# Fitting a minibinder to a DUF1036 protein

A tryptophan sits on one strand of the target, a DUF1036 domain-containing protein from Alphaproteobacteria. Its broad ring belongs to a site that mixes tyrosines, aliphatic side chains and charged groups, and a 93-residue minibinder lies against it. Because the structures and binding effects below are model predictions, experiments might show something different.

Target sequence: MNLRIVTQFVTTGLTSTLLLLAAAGAARADFQVCNSTSSRVGVSVGYKDGEGWATEGWWNIPANSCETLMRGDLIARYYYIHAIDYDNQNEAWDGPVPMCIRDSEFTIKGIDNCLARGFERKGFFEVDTGENRTWTVQLTATNAASHAAASSGQNPPTTQ

Starting binder: MKKVYVPEKDLKEIRKLAEEAVKLQGKDTERALEVLKELIELISKYAMSEQVVELLMPSSRLEKARKQGNKEKYQKAMEEFNKLFDEFMENVN

Structure prediction before any mutation:
């Protein structure tokens, strides 16, 4: 009469299952932005996928918090960010690459001729994710003033 | 492939600036990038086409790599710029 011993082996199997779930959780790959300022921040992202260029916005990120912009493995090496500090006279984290946005929530296909298409044209900074499957961008007050990209929490930081 | 319409006088200046930038590579990198900036400014007059926006991407990487002293990243960005510039020039007039 040792049916209880068989139950203990099943428990061992459940432990192995929990290890697999932990590994699966550690293998999650996302593109994330963290707001390391005391302000509310709006973020838009530009990227190229199999259908071409697109920009999306707005992720509104409260002070000292993070948001996942894209779930799953990174679809590109380069991502482009334009962010607005709503509580500091709409100061921007921007850069030299012009792409399309608008005031309300959007998904815009293409990066050409923003103004002629009725959109705004804003400068985006480049985030080089290298060969990584995941990336985190840190927005700080310092890199807003310099128009620089933030560092990654998991991966090499982007340069300015 | 979409054609980009550029007046002949500006097309000649674009070619001149591109040749000047090539001559300066390996001799005066800072000036080469100033010339490339002029080149892109001139091209940008004719519409912010996808091809023009895409040129700005390796162009910004060139400046970053120069400031960092990273010769490998500089070479890779220059190869990308040249590829995209040649594609742009194939679609002009």
């Amino acid at each position: 009469m040792n049916l209880r011993i068989v139950t203990q082996f099943v428990t061992t199997g459940l432990t192995s299952t929990l290890l697999l779930l932990a590994a699966a959780g550690a293998a999650r790959a996302d593109f994330q932005v963290c707001n390391s300022t005391s302000s509310r921040v709006g973020v838009s992202v530009g990227y190229k996928d199999g259908e071409g260029w697109a920009t999306e916005g707005w992720w509104n990120i409260p002070a000292n918090s993070c948001e996942t912009l894209m779930r799953g493995d990174l679809i590109a090496r380069y991502y482009y960010i334009h962010a607005i500090d709503y509580d500091n006279q709409n100061e921007a984290w921007d850069g030299p690459v012009p792409m399309c946005i608008r005031d309300s929530e959007f998904t815009i296909k293409g990066i050409d001729n923003c103004l002629a298409r009725g959109f705004e044209r804003k400068g985006f900074f480049e985030v080089d994710t290298g060969e990584n499957r995941t990336w985190t961008v840190q927005l700080t007050a310092t890199n807003a003033a310099s128009h620089a990209a933030a560092s990654s929490g998991q991966n090499p930081p982007t340069t300015q | 492939m979409k054609k980009v319409y550029v007046p002949e006088k500006d097309l000649k200046e674009i070619r001149k600036l591109a040749e000047e930038a090539v001559k300066l590579q390996g001799k005066d990198t800072e000036r080469a990038l100033e010339v490339l900036k002029e080149l892109i400014e001139l091209i940008s007059k004719y519409a912010m086409s996808e091809q023009v926006v895409e040129l700005l991407m390796p162009s910004s990487r060139l400046e970053k790599a120069r400031k960092q002293g990273n010769k490998e990243k500089y070479q890779k960005a220059m190869e990308e710029f040249n590829k995209l510039f040649d594609e742009f020039m194939e679609n002009v007039n």

At the start, the binder touches the target mainly through helix 3. Its Glu50 and Glu54 flank target Trp53, its Val53, Leu56 and Met57 face nonpolar surface, and its Arg61 reaches target Glu126. Every swap is in the binder, and each mutant is compared with the parent sequence, meaning the best design so far.

## Charged groups around the site

Problem: What does Q68K/K76E, in helices 3 and 4, do to binding?

Solution: Predicted affinity rises, and this mutant becomes the parent sequence. Binder Lys76 has no lasting partner, whereas Glu76 forms a salt bridge with target Arg77. Position 68 makes no stable contact before or after. Elsewhere, binder Lys73 pairs with target Asp128 and binder Ser49 engages target Asp112 and Asn113, while binder Met48 lets go of target Pro98 and Asn113. Matching the arginine's charge plausibly helps, though neither swap is tested alone.

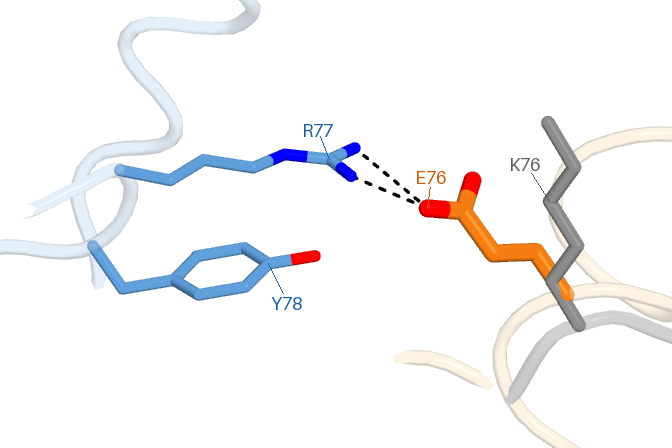
K76E beside target Arg77 and Tyr78, with the old side chain gray, the new one orange and target residues blue. Here and below, any dashes link polar atoms that lie close in one sampled model; the text goes by what most predictions agree on, which may be fewer bonds.

Problem: How does R61E/K64Q, which removes two positive charges from helix 3, fare?

Solution: Predicted affinity is far lower. Binder Arg61 lies against target Tyr78, hydrogen-bonds to Tyr80 and pairs with Glu126. A glutamate would be expected to repel that acid, and the binder adopts another pose, with its Glu61 paired to target Arg77. Position 64 trades a glancing touch on target Glu126 for a hydrogen bond to Asp128. The new contacts apparently cannot replace the old.

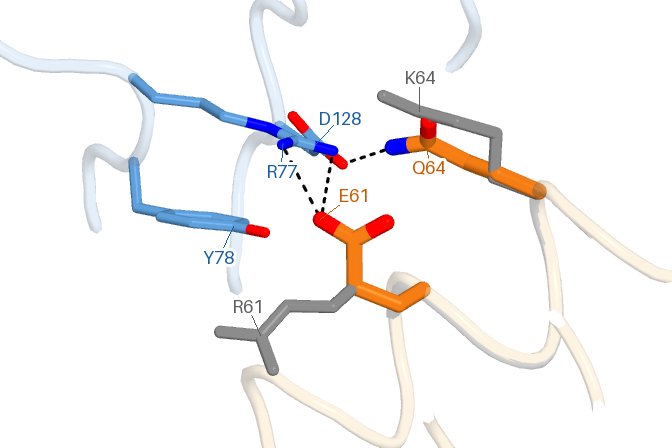
R61E/K64Q with target Arg77, Tyr78 and Asp128, the old binder overlaid on the new pose.

Problem: What follows from E50R/E54D, which reverses one charge and shortens an acid?

Solution: The pair is predicted to impair binding severely. In the parent sequence, Glu50 rests on target Trp53 and Ile111, while Glu54 bridges to target Lys48 and both lies against and hydrogen-bonds to Trp53. Arginine might seem suited to the target's nearby Asp112, but the mutant has no reliable pose. Aspartate may be too short to reach the partners of Glu54.

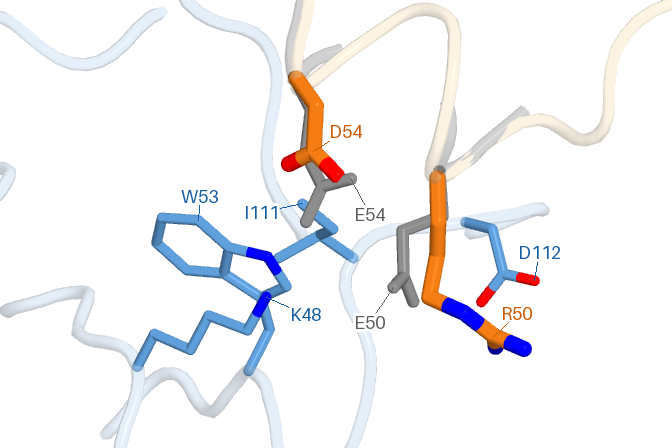
E50R/E54D laid onto the earlier pose, with target Lys48, Trp53, Ile111 and Asp112.

Problem: What happens with S49H/E54D, both in helix 3?

Solution: Predicted affinity falls steeply, and the binder cannot be placed with confidence. Histidine may crowd the target's Asp112 and Asn113, where the small Ser49 fits. This mutant shares E54D with the previous one, which casts suspicion on the shorter acid without isolating it.

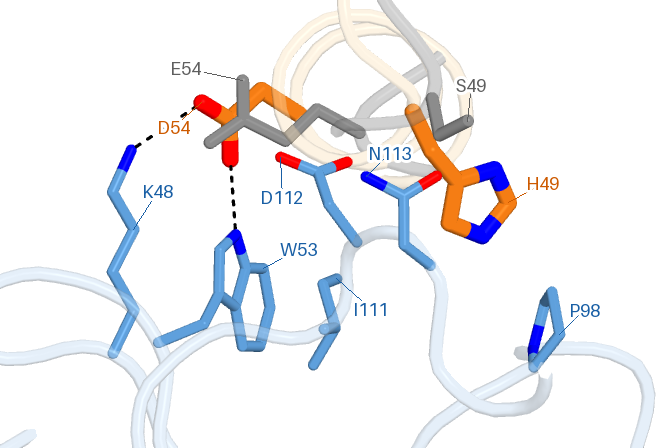
S49H/E54D among target Lys48, Trp53, Asp112 and Asn113.

## The nonpolar patch and its rim

Problem: How does V53A/R61E, a smaller side chain plus a charge reversal, compare?

Solution: It is predicted to diminish binding greatly. Binder Val53 nestles against target Pro98 and Ile111, but in the mutant's different pose Ala53 meets target Trp53 and Tyr80. Binder Glu61 again pairs with target Arg77, now close to the like charge of Asp128. Both R61E mutants dock differently, suggesting that the arginine helps position the helix.

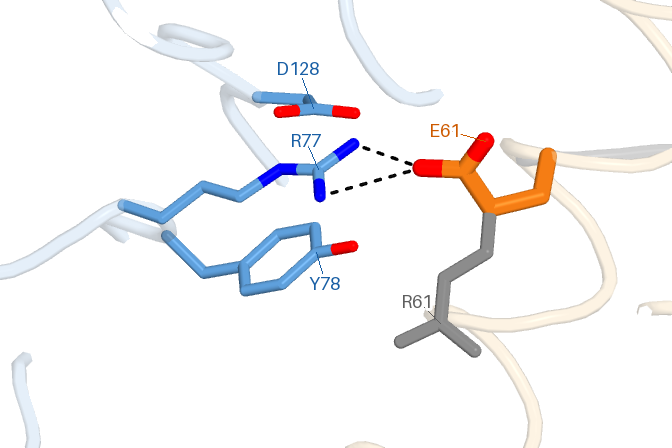
R61E with target Arg77, Tyr78 and Asp128, the old binder superimposed on the new pose.

Problem: What comes of L56I/M57R, at neighboring positions in helix 3?

Solution: Predicted affinity is about the same, so the parent sequence stays. The pose differs, however. Position 56 moves from target Pro98 to Glu126. Binder Met57 touches target Trp53, Tyr80 and Val97, whereas Arg57 takes up Tyr78, Tyr80 and Glu126, the partners of binder Arg61 in the parent sequence. Those interactions may offset the lost methionine packing.

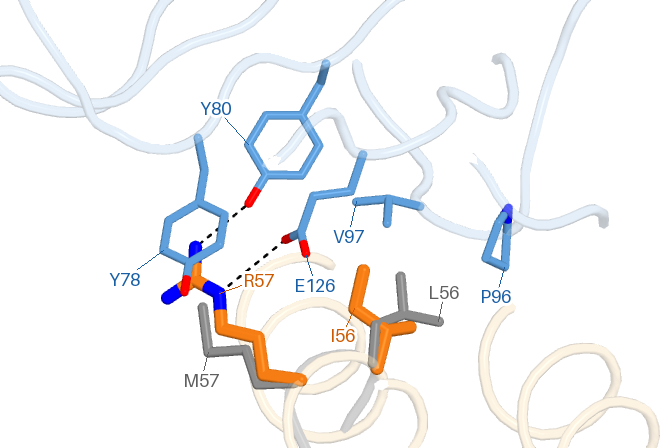
L56I/M57R with target Tyr78, Tyr80, Val97 and Glu126, the old binder laid onto the new pose.

Problem: What do the two aromatic rings of S49H/E50W do?

Solution: Predicted affinity is much lower, and no dependable pose emerges. Binder Ser49 and Glu50 normally sit against the target loop running from Ile111 to Asn113. There may be too little room there for the rings, although either swap could be responsible.

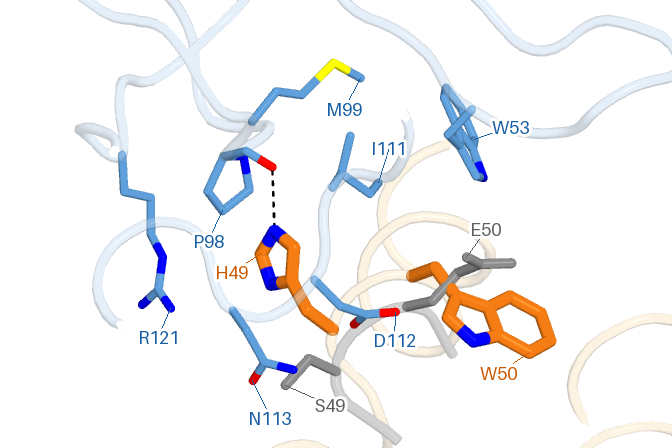
S49H/E50W near target Trp53, Ile111, Asp112 and Asn113.

Problem: How does L56I/E76I, with a new isoleucine in each of helices 3 and 4, fare?

Solution: It is predicted to improve binding, and both swaps are carried forward. Binder Leu56 touches only target Pro98, while Ile56, in a shifted pose, also reaches Val97. Binder Ile76 gives up the salt bridge to target Arg77, and binder Lys73 loses its bridge to target Asp128. Isoleucine branches closer to the backbone than leucine, and its fit at 56 may outweigh those losses.

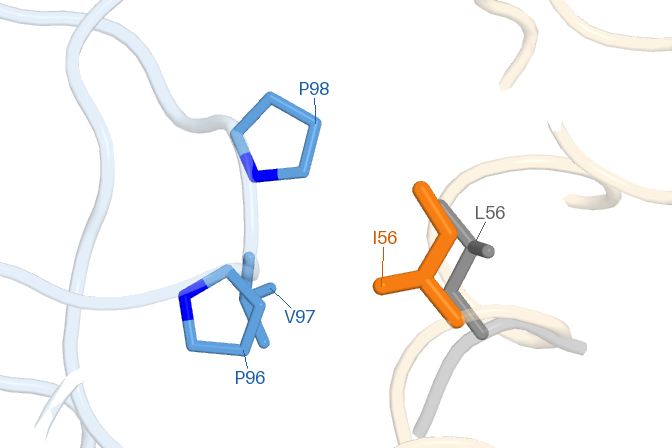
L56I beside target Pro96, Val97 and Pro98.

Problem: What is the effect of V53D/R61M, which adds one charge and removes another?

Solution: Predicted affinity falls sharply, leaving no trustworthy pose. Aspartate at binder position 53 would have to shed water to lie against target Pro98 and Ile111. Methionine at 61 keeps a long chain but cannot reproduce arginine's polar links to target Tyr80 and Glu126. Both costs are plausible.

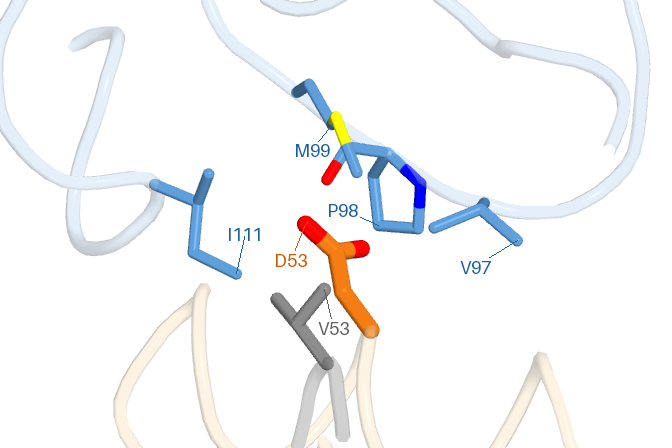
V53D placed on the earlier pose, with target Val97, Pro98, Met99 and Ile111.

Problem: Where does I56A/N93K, in helix 3 and at the chain's end, leave binding?

Solution: Predicted affinity is far lower, and the binder's placement becomes uncertain. Binder Asn93 has no regular contact with the target, so the likelier cause is that alanine cannot cover target Val97 and Pro98 as Ile56 does.

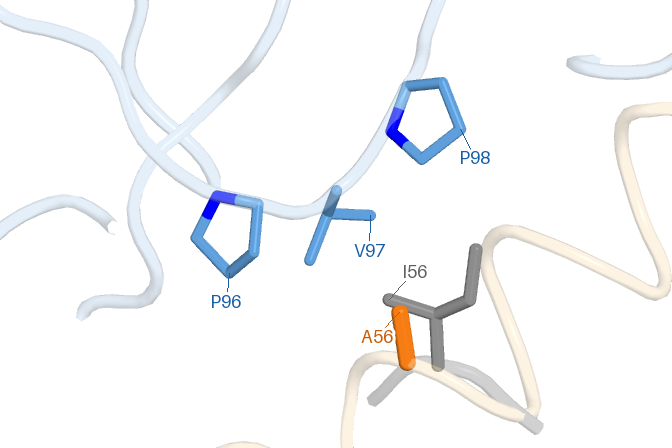
I56A overlaid on the earlier pose, beside target Pro96, Val97 and Pro98.

Problem: What happens when E54I/M57L brings in two branched, nonpolar side chains?

Solution: The mutant is predicted to impair binding heavily. Binder Leu57 keeps methionine's target partners, Trp53, Tyr80 and Val97, but Ile54 loses the glutamate's hold on Lys48 and Trp53. As the pose shifts, binder Arg61 loses its hydrogen bond to target Tyr80 and its packing against Glu126. New contacts with target Asp112 and Trp53 elsewhere seem not to compensate for the missing polar links.

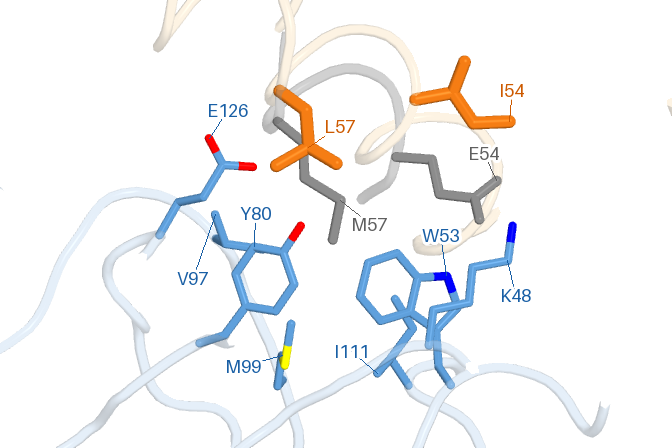
E54I/M57L with target Lys48, Trp53, Tyr80 and Val97.

Problem: How does I56L/K64N, which restores the starting leucine, compare?

Solution: Predicted affinity falls a long way. The pose shifts, and binder Leu56 retains target Pro98 but misses Val97. Position 64 has no consistent contact as either lysine or asparagine. This supports a preference for isoleucine at 56, though so small a contact change hardly explains the size of the drop, and K64N may contribute.

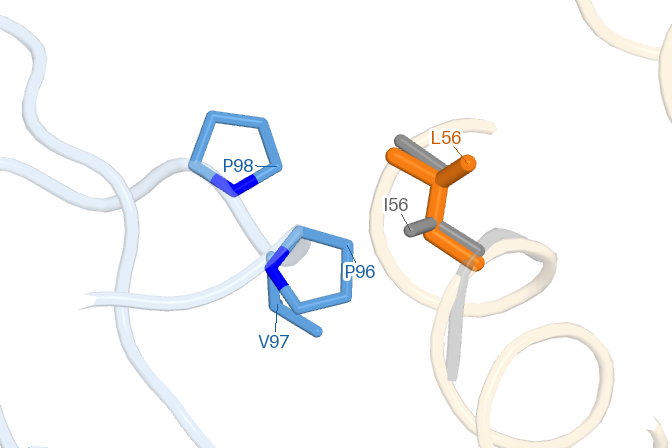
I56L next to target Pro96, Val97 and Pro98.

## The Asp112 loop and the aromatic strands

Problem: What do the two added acids of S49D/I76E do?

Solution: They are predicted to boost binding, and this mutant is the new parent sequence. Binder Ser49 by now only grazes target Asp112. In a shifted pose, Asp49 rests against it, makes a backbone hydrogen bond to it and also bonds to the backbone of target Asn113, despite the neighboring negative charges. Binder Glu76 and Lys73 regain their bridges to target Arg77 and Asp128, and binder Met48 meets target Asp112. Either region could supply the gain.

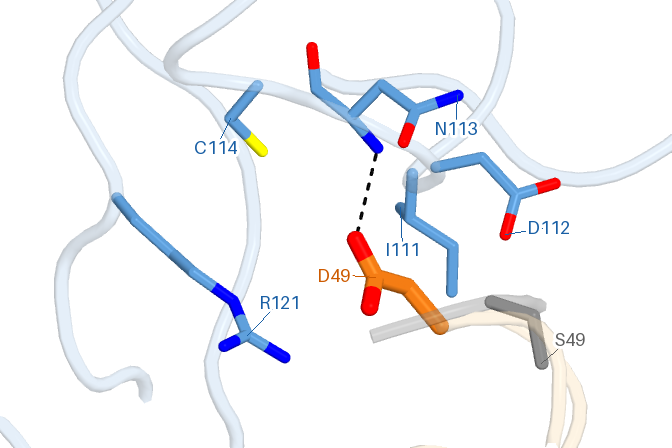
S49D with target Ile111, Asp112, Asn113 and Arg121.

Problem: How does E54Y/G69S, in helix 3 and the loop after it, fare?

Solution: Predicted affinity is lower. Binder Tyr54 still lies against target Trp53 and hydrogen-bonds to it and to Lys48, but a neutral ring cannot form glutamate's salt bridge. Position 69 has no stable contact in either form, so the lost charge pair is the likelier explanation.

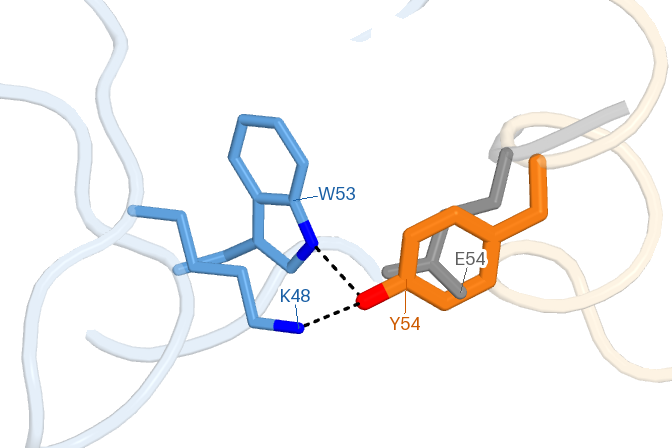
E54Y beside target Lys48 and Trp53.

Problem: What results when I56A/K64A puts two alanines into helix 3?

Solution: The swaps are predicted to diminish binding drastically, with no credible pose. Binder Lys64 only brushes target Glu126, whereas Ile56 covers Val97 and Pro98. Both I56A mutants behave alike despite different companion swaps, which points to a need for bulk at 56.

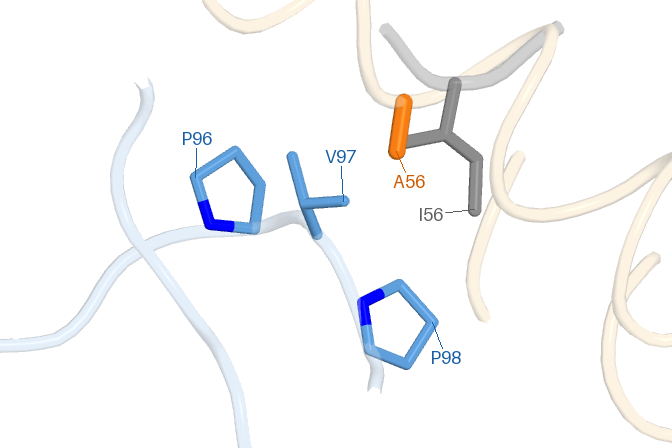
I56A with target Pro96, Val97 and Pro98.

Problem: What does neutralizing two glutamates with E50M/E54S do?

Solution: Predicted affinity is much lower. Binder Met50 keeps target Ile111 and the backbone hydrogen bond to Asp112, and it removes a like-charge encounter, but it no longer touches Trp53. Binder Ser54 reaches neither target Lys48 nor Trp53, and binder Met48 slips off target Asp112. Uncovering the tryptophan and breaking the salt bridge probably cost more than the relieved repulsion returns.

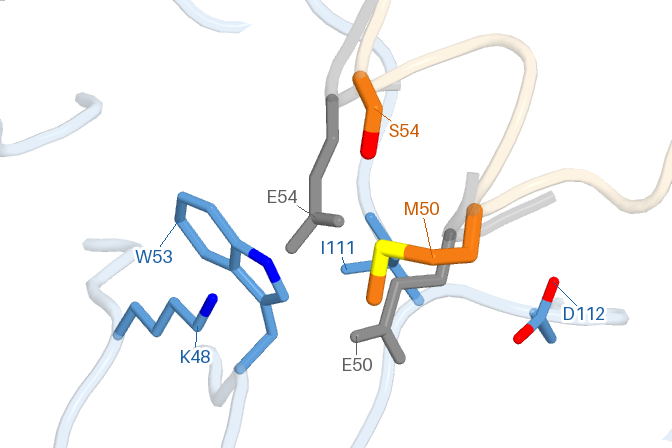
E50M/E54S among target Lys48, Trp53, Ile111 and Asp112.

Problem: How does D49Q/E76K, which makes the binder more positive, compare?

Solution: Predicted affinity falls. Binder Gln49 preserves aspartate's packing and hydrogen bonds at target Asp112 and Asn113, although binder Met48 loses its contact there. Binder Lys76 cannot pair with target Arg77 as glutamate does. With position 49 so similarly engaged, the missing salt bridge looks like the main cause.

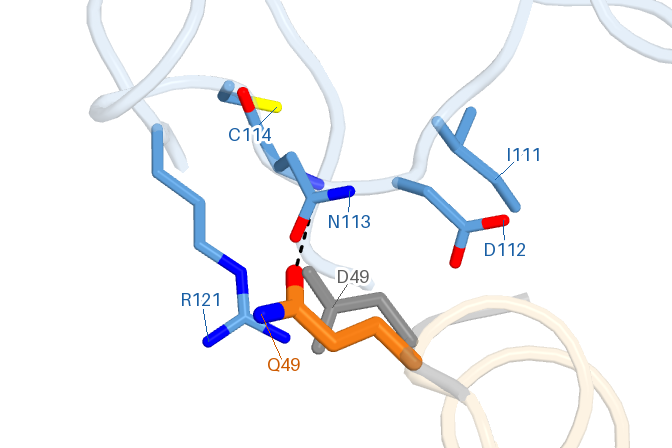
D49Q near target Ile111, Asp112, Asn113 and Arg121.

Problem: What is the effect of M57L/R61W, one helical turn apart?

Solution: This pair is predicted to impair binding greatly. Binder Leu57 again keeps methionine's partners. Binder Trp61 touches target Tyr78 and hydrogen-bonds to Glu126, but lacks arginine's salt bridge and its bond to Tyr80. Binder Ile56 loses target Val97, and both helix 4 bridges break. New bridges from binder Asp49 to target Arg121 and from binder Lys64 to target Glu126 appear insufficient to make up the difference.

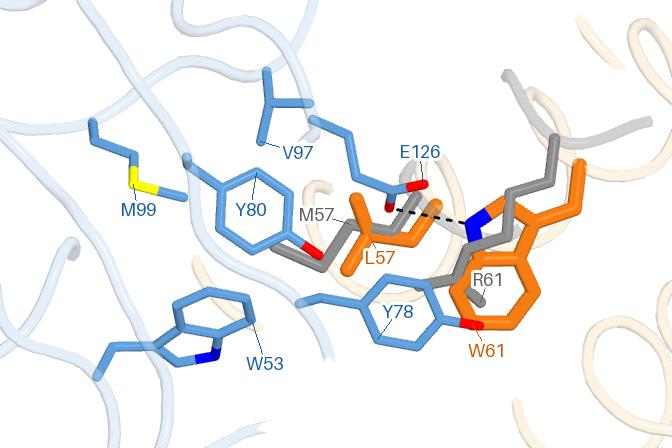
M57L/R61W with target Trp53, Tyr78, Tyr80, Val97 and Glu126.

## The whole interface

The best design is the S49D/I76E mutant, which differs from the start by S49D/L56I/Q68K/K76E. Its predicted affinity is far higher than the starting binder's, and its interface is modelled with confidence.

Final binder: MKKVYVPEKDLKEIRKLAEEAVKLQGKDTERALEVLKELIELISKYAMDEQVVELIMPSSRLEKARKKGNKEKYQEAMEEFNKLFDEFMENVN

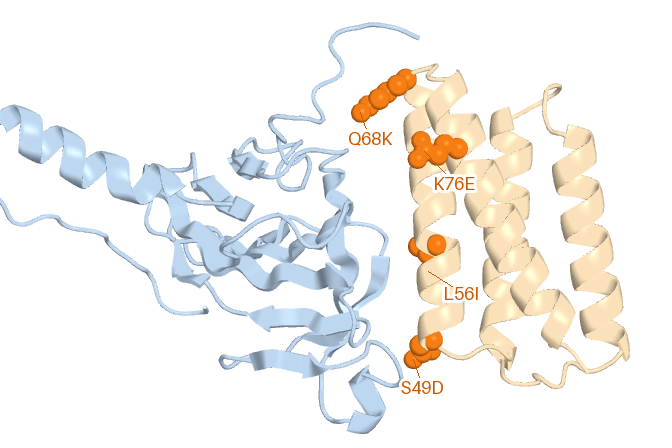
The final complex, with the target pale blue, the binder pale orange and side chains that differ from the start as orange spheres.

The predictions favor a helix with a nonpolar center and well-matched charges around it, though the paired swaps make each position's role an inference. In the center, they favor binder Val53 against target Pro98 and Ile111, binder Ile56 across target Val97 and Pro98, and binder Met57 among target Trp53, Tyr80 and Val97. On either side, they favor long charged side chains: Glu50 and Glu54 beside target Trp53, with Glu54 also reaching target Lys48, and Arg61 for target Tyr78, Tyr80 and Glu126. At the edges, they favor a compact hydrogen-bonding residue such as Asp49 at the target's Asp112 loop, with binder Lys73 and Glu76 opposite target Asp128 and Arg77.

The same predictions argue against shortening or neutralizing binder position 54, removing the positive charge at 61, shrinking or charging 53, using alanine or leucine at 56, and placing rings at 49 and 50.